Engineer: The target is a bacterial acyl carrier protein.

Target sequence: MSQDVLAKLIDVASQHFKVDRTTLTPETDFFKELGINSFQALSLLSEIEKKFSIEIPDYELQGVNTFNQLAEVISSRIG

Starting nanobody: EVQLVESGGGLVQPGGSLTLSCAASGSTSSIGTMAWYRQAPGKKRELVAGISIGGSANYMDSVKGRFTISRDNAKNSVYLQMNSLRAEDTAVYYCAAENIELPSFGGIYWGQGTLVTVSS

Folding the sequences together gives this model.
Amino acid sequence: MSQDVLAKLIDVASQHFKVDRTTLTPETDFFKELGINSFQALSLLSEIEKKFSIEIPDYELQGVNTFNQLAEVISSRIG
Amino acid sequence: EVQLVESGGGLVQPGGSLTLSCAASGSTSSIGTMAWYRQAPGKKRELVAGISIGGSANYMDSVKGRFTISRDNAKNSVYLQMNSLRAEDTAVYYCAAENIELPSFGGIYWGQGTLVTVSS
Repeated sequence: MSQDVLAKLIDVASQHFKVDRTTLTPETDFFKELGINSFQALSLLSEIEKKFSIEIPDYELQGVNTFNQLAEVISSRIG
Repeated sequence: EVQLVESGGGLVQPGGSLTLSCAASGSTSSIGTMAWYRQAPGKKRELVAGISIGGSANYMDSVKGRFTISRDNAKNSVYLQMNSLRAEDTAVYYCAAENIELPSFGGIYWGQGTLVTVSS
């Protein structure tokens, strides 16, 4: 797992959702702790795919609820 | 479970108009925000317009002023009025609905899609 990917992901999410970056941890659950709905999650995903120049298939996102989990998926697609 | 069925797609000339409809059935009390997405050949699926239960609408920049999303909560339906159509609007259009009881990446109901072709 790349710590650089995790840091960039948290920065993107902080800006996208307008949340104080210092309140976010690798274990923060977007849905339960930030109250993000499924469409807001897809919007963030679109920004991530653009930022990292990757495509993430939907099936790799099942059960992904935290920044750490999402960072692992991103890292596997970067190479 | 919720089923979404789109209709209204077809072939239309540039500058023309088309209305898409999507009707939801099943466990419709779980439906929150509804949206239209589209996917052109060789491109990623993209959000076109969304509308909250309260009727607050949002649009992608390229369709603002040309497309109007609306919903009828009594009929569990969402509509997309498309005016001033362009070749770039050619795509399969998908109805989507939020499952408010399962917020997750997989917490979206999807329809089968309806093809819109804009061609002279």

Analyst: All the structures and binding effects here are computed predictions, not laboratory measurements.

Engineer: Numbering sequentially along each chain, the first step is F105K in the binder's CDR3. What happens?

Analyst: The variant is expected to be a much weaker binder. F105 nestles among the target's F30, F31, A41, L61 and V64, whereas the lysine version cannot be placed reliably. Losing an aromatic ring and bringing a charge into this hydrophobic pocket probably both hurt. The starting sequence remains the working design.

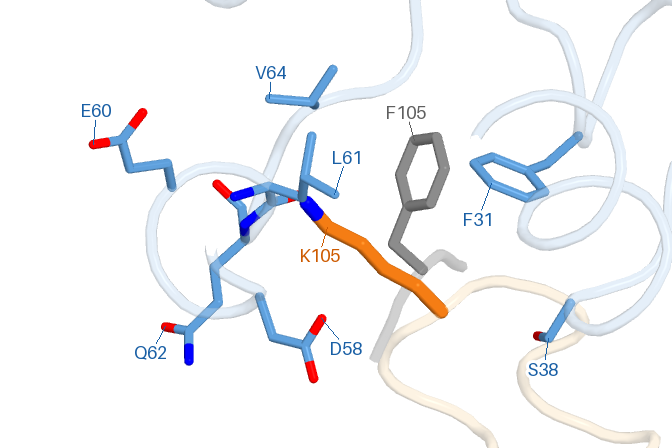
F105K overlaid on the earlier pose near target F31, L61 and V64, with the old side chain gray, the new one orange and target residues blue. Here and below, any dashes link polar atoms that lie close in one sampled model; some don't hold up in repeat predictions, and the text doesn't count them.

Engineer: What about E98I, also in CDR3?

Analyst: A weaker binder is expected, so E98 stays. The glutamate lies against target N37 and F39, and with isoleucine the binding arrangement becomes uncertain. A branched, nonpolar side chain may be a poor neighbor for the polar N37.

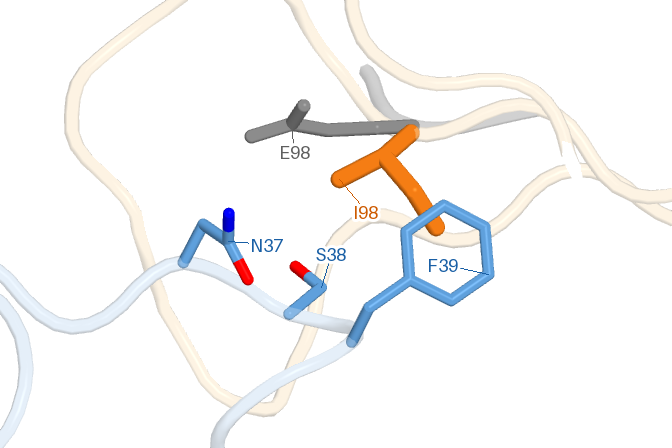
E98I overlaid on the earlier pose, beside target N37, S38 and F39.

Engineer: How does I108G fare, further along that loop?

Analyst: It is expected to be a far weaker binder and is dropped. I108 covers target S38, F39 and L42, while the glycine variant has no dependable pose. Glycine removes that hydrophobic surface and may also loosen the loop.

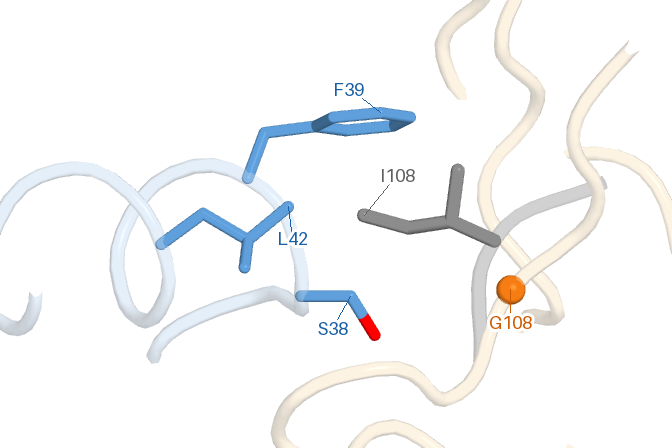
I108G with target S38, F39 and L42.

Engineer: And L102R in CDR3?

Analyst: Predicted binding is about the same. The leucine only grazes target S38, and the arginine makes no lasting contact, which may be why a charge is tolerated here. The working design keeps L102.

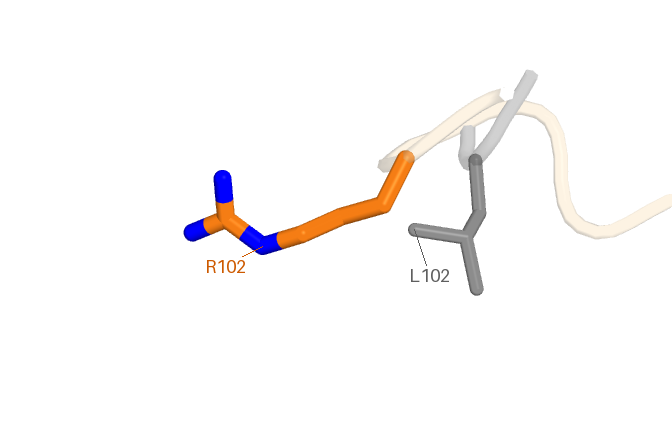
L102R, with no target residue near enough to draw.

Engineer: What does F105E do?

Analyst: This mutation is expected to make a much weaker binder, and it is discarded. The ring's contacts with target F30, F31, A41, L61 and V64 give way to an uncertain placement. With lysine faring similarly, the pocket appears to disfavor charge of either sign.

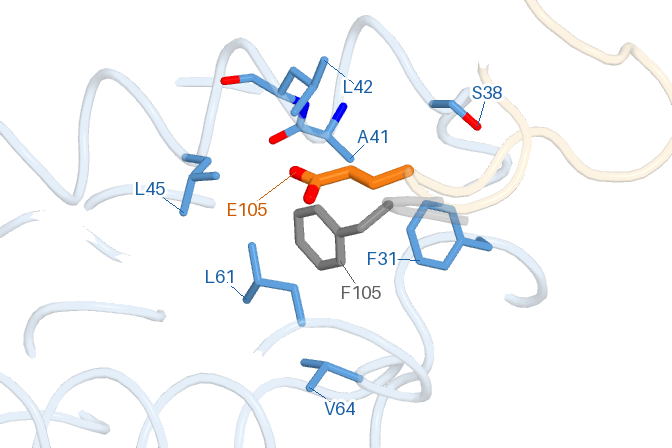
F105E overlaid on the earlier pose, near target F31, A41, L61 and V64.

Engineer: The next step combines P103E, S104D and G107Y in CDR3. How does it turn out?

Analyst: Together they are expected to give a far weaker binder, so none is kept. In the working design, P103 rests against target F31, S104 makes a backbone hydrogen bond to target S38, and G107 brushes the same serine. The variant has no trustworthy pose. Two acids beside the hydrophobic pocket could be costly, but the three effects cannot be separated here.

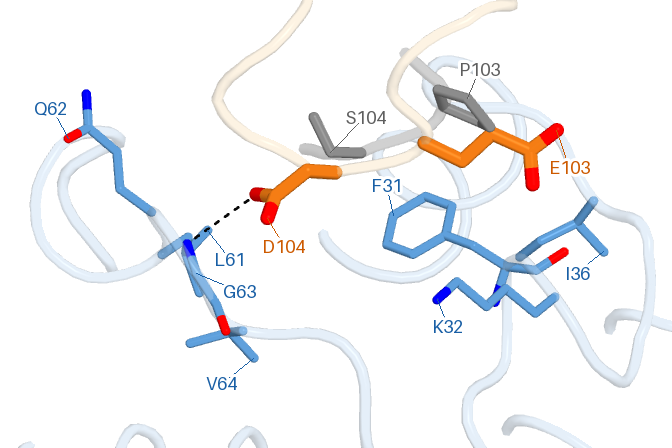
S104D and P103E near target F31, I36, L61 and V64.

Engineer: What comes of E101Y, in the same loop?

Analyst: The variant is expected to be neither stronger nor weaker as a binder. Neither glutamate nor tyrosine keeps in contact with the target, so the ring seems to have nothing to engage. E101 stays.

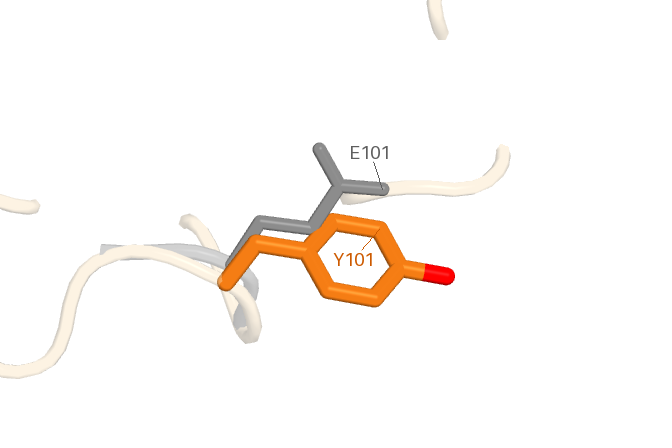
E101Y, with no target residue within drawing range.

Engineer: Suppose T33R and A35D in CDR1 come with P103F in CDR3?

Analyst: The expectation is a much weaker binder, and the working design stands. Binder T33 and A35 both meet target F39, and P103 meets target F31. After the mutations, the complex cannot be modelled with confidence. Crowding F39 with charged groups is a plausible cause, though replacing the proline could matter too.

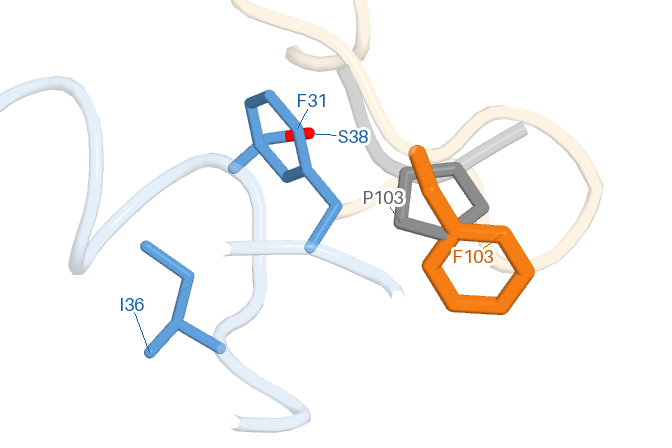
P103F with target F31, I36 and S38.

Engineer: And G107Y by itself?

Analyst: That is expected to be a weaker binder, so glycine stays. G107 makes only glancing contact with target S38, and the tyrosine version has no reliable placement. There may be too little room for a ring, or the loop may need glycine's backbone freedom. The predicted loss is smaller than when P103E and S104D accompany it, suggesting that pair adds harm of its own.

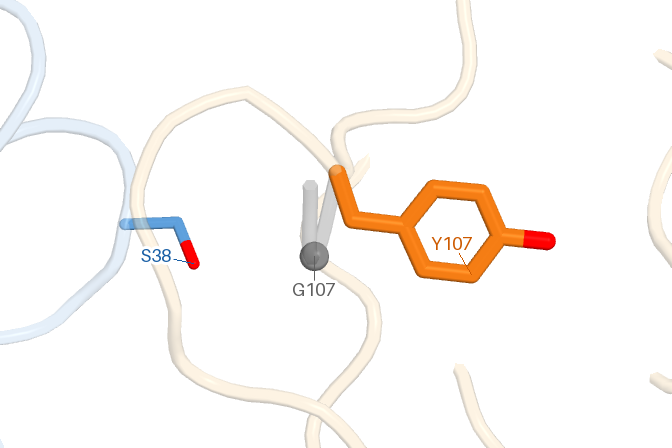
G107Y beside target S38.

Engineer: What about T33E in CDR1, with G106L and I108V in CDR3?

Analyst: This combination is expected to be a much stronger binder, and it becomes the working design. Where G106 has no steady contact, L106 reaches target D58, L61 and Q62. Binder E33 still meets target F39, V108 retains target S38, F39 and L42, and F105 gains target L45. Extending the hydrophobic contact with leucine is an attractive explanation, but this step does not isolate it.

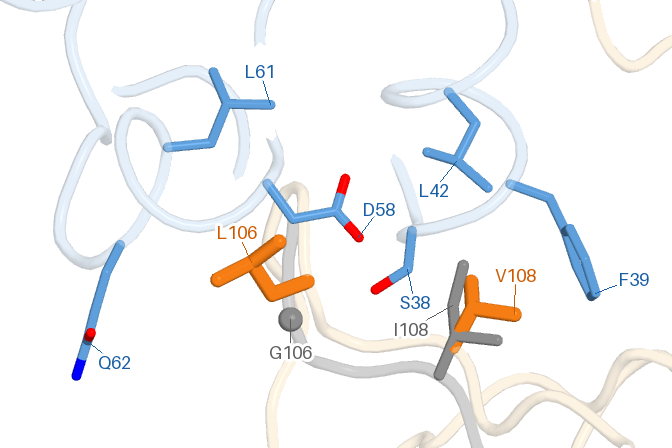
I108V and G106L with target S38, F39, L42, D58, L61 and Q62.

Engineer: From that design, how does F105Y do?

Analyst: A far weaker binder is expected, and phenylalanine stays. Tyrosine still sits among target F30, F31, A41, L61 and V64, but it loses the contacts that F105 now has with target L45 and L70. Binder L106 also loses target L61. The added hydroxyl is probably hard to bury and keeps the ring from seating fully, consistent with the pocket's response to lysine and glutamate.

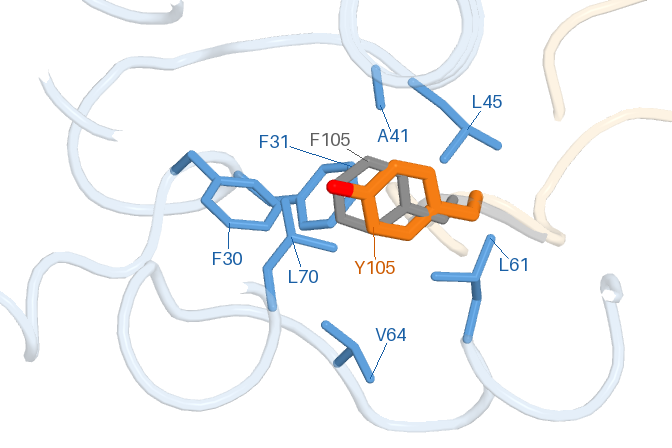
F105Y among target F30, F31, A41, L45, L61, V64 and L70.

Engineer: The next step pairs two reversions, E33T and V108I, with S52T in CDR2. What is the result?

Analyst: It is expected to be a weaker binder, so none of these carries forward. Binder positions 33 and 108 keep their target partners, and position 52 has no steady contact either way. In the framework, Y37 gains target L42, while K44 loses its salt bridge to target E49. Since L106 is still present, at least one of the three mutated positions seems to matter, but which is unclear.

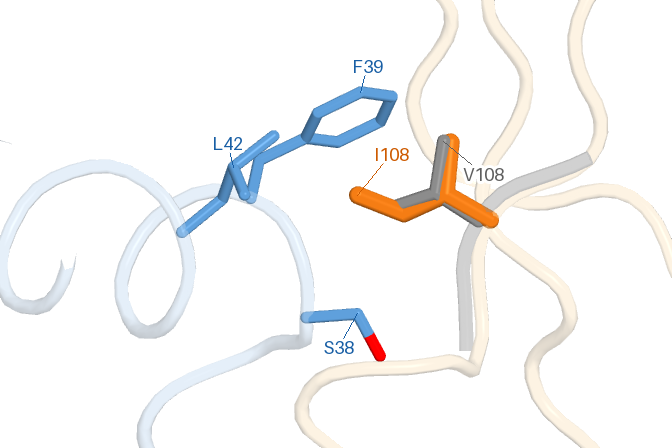
V108I against target S38, F39 and L42.

Engineer: What if E98D shortens that CDR3 acid?

Analyst: Expected binding is essentially unchanged. Aspartate keeps the contacts with target N37 and F39 and adds a hydrogen bond to the backbone of target S38. An extra hydrogen bond need not help, since it often replaces one made with water. The working design retains E98.

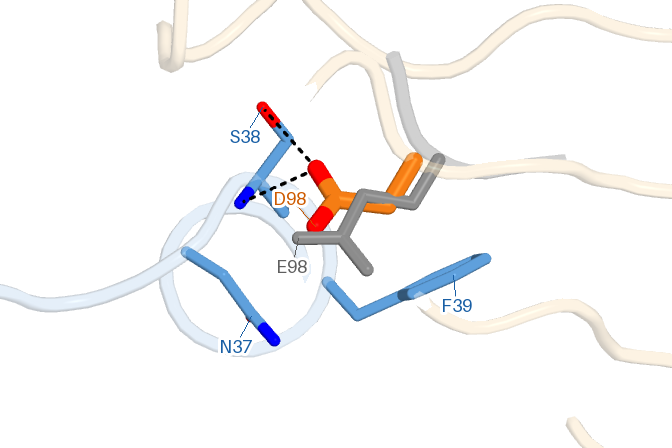
E98D beside target N37, S38 and F39.

Engineer: And P103L in CDR3?

Analyst: The leucine version is expected to be a weaker binder and is set aside. It touches target F31 as proline does, but binder F105 loses target F31 and L70, and L106 loses target L61. Proline's rigidity may hold the loop in a shape that seats those neighbors.

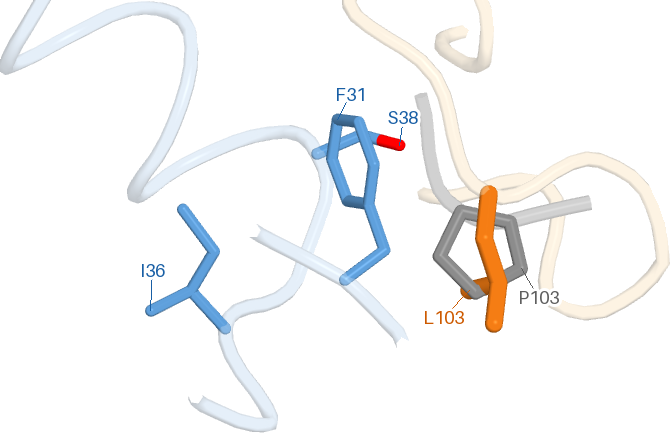
P103L with target F31, I36 and S38.

Engineer: How do P103F, S104W and G107L fare together?

Analyst: They are expected to produce a much weaker binder, and all are dropped. In the working design, P103 lies against target F31, while S104 and G107 both make backbone hydrogen bonds to target S38. No convincing pose emerges for the variant. Three bulky replacements probably distort the turn around binder F105, though no single one can be blamed.

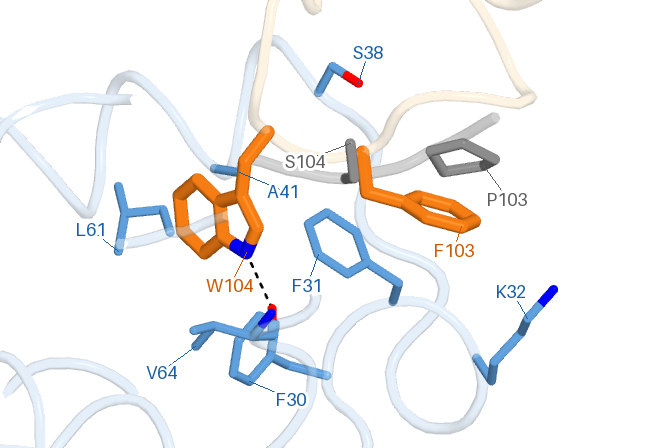
S104W and P103F near target F30, F31, S38 and L61.

Engineer: What does L102Q do in that loop?

Analyst: It is expected to make a stronger binder, and it joins the working design. Glutamine, like leucine, only skims target S38, so the contacts do not explain the gain. Simply removing an exposed hydrophobic group is not a full explanation either, since arginine makes no clear difference in the starting design.

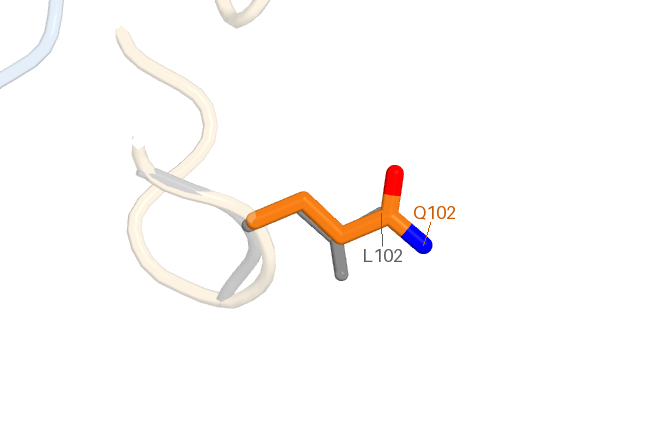
L102Q, with no target residue close enough to show.

Engineer: And I100P, also in CDR3?

Analyst: A stronger binder is expected, and the mutation is kept. Neither isoleucine nor proline holds a contact with the target. Elsewhere, binder P103 gains target N37, G107 loses its backbone hydrogen bond to target S38, and V108 loses target L42. Those shifts do not clearly account for the outcome, although proline may stiffen the loop in a useful shape.

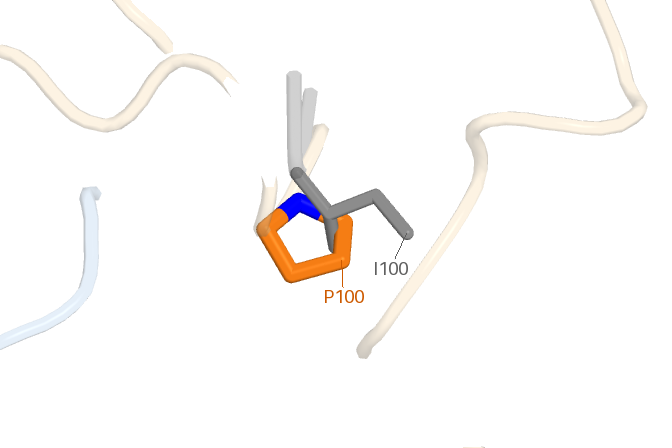
I100P, with no target residue near enough to appear.

Engineer: Which design comes out best overall?

Analyst: The one carrying T33E, I100P, L102Q, G106L and I108V. It is expected to be a much stronger binder than the start, and its interface is predicted with confidence.

Final sequence: EVQLVESGGGLVQPGGSLTLSCAASGSTSSIGEMAWYRQAPGKKRELVAGISIGGSANYMDSVKGRFTISRDNAKNSVYLQMNSLRAEDTAVYYCAAENPEQPSFLGVYWGQGTLVTVSS

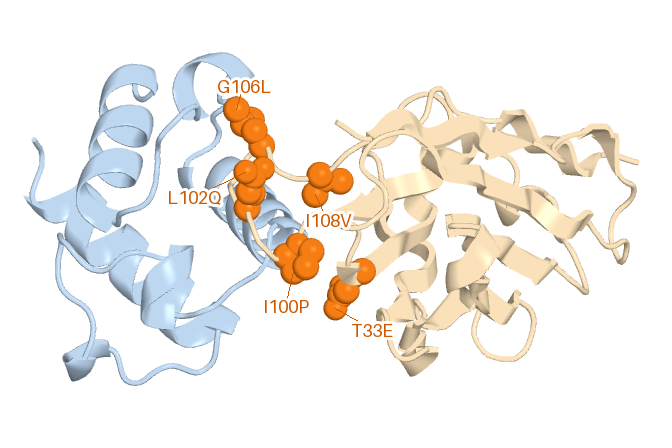
The whole final complex, with the target pale blue, the binder pale orange and side chains that differ from the start as orange spheres.

Engineer: So what does this target want from a binder?

Analyst: The predictions favor covering two hydrophobic sites. The first is the pocket formed by target F30, F31, A41, L61, V64 and L70, which prefers phenylalanine at binder position 105 to either charge or even tyrosine. Beside it, binder L106 extends the contact across target D58, L61 and Q62, although its benefit is seen only alongside other mutations.

The second is target F39, surrounded by binder E33, A35, Y37, A96, E98 and V108. Here the predictions favor a branched hydrophobic residue over glycine at 108 and an acid of either length at 98. Nearby, binder W110 covers target L42. The starting salt bridges, from binder K44 and R45 to target E49 and D58, are absent from the final interface and so appear dispensable.

The loop presenting F105 does best with proline at 103, serine at 104 with its backbone hydrogen bond to target S38, and glycine at 107. Binder P100 and Q102 are also favored, despite little or no direct contact. The changes to avoid, by these predictions, are polar groups in the F105 pocket, loss of the side chain at 108, and loading the turn around F105 with bulky or acidic residues at 103, 104 and 107.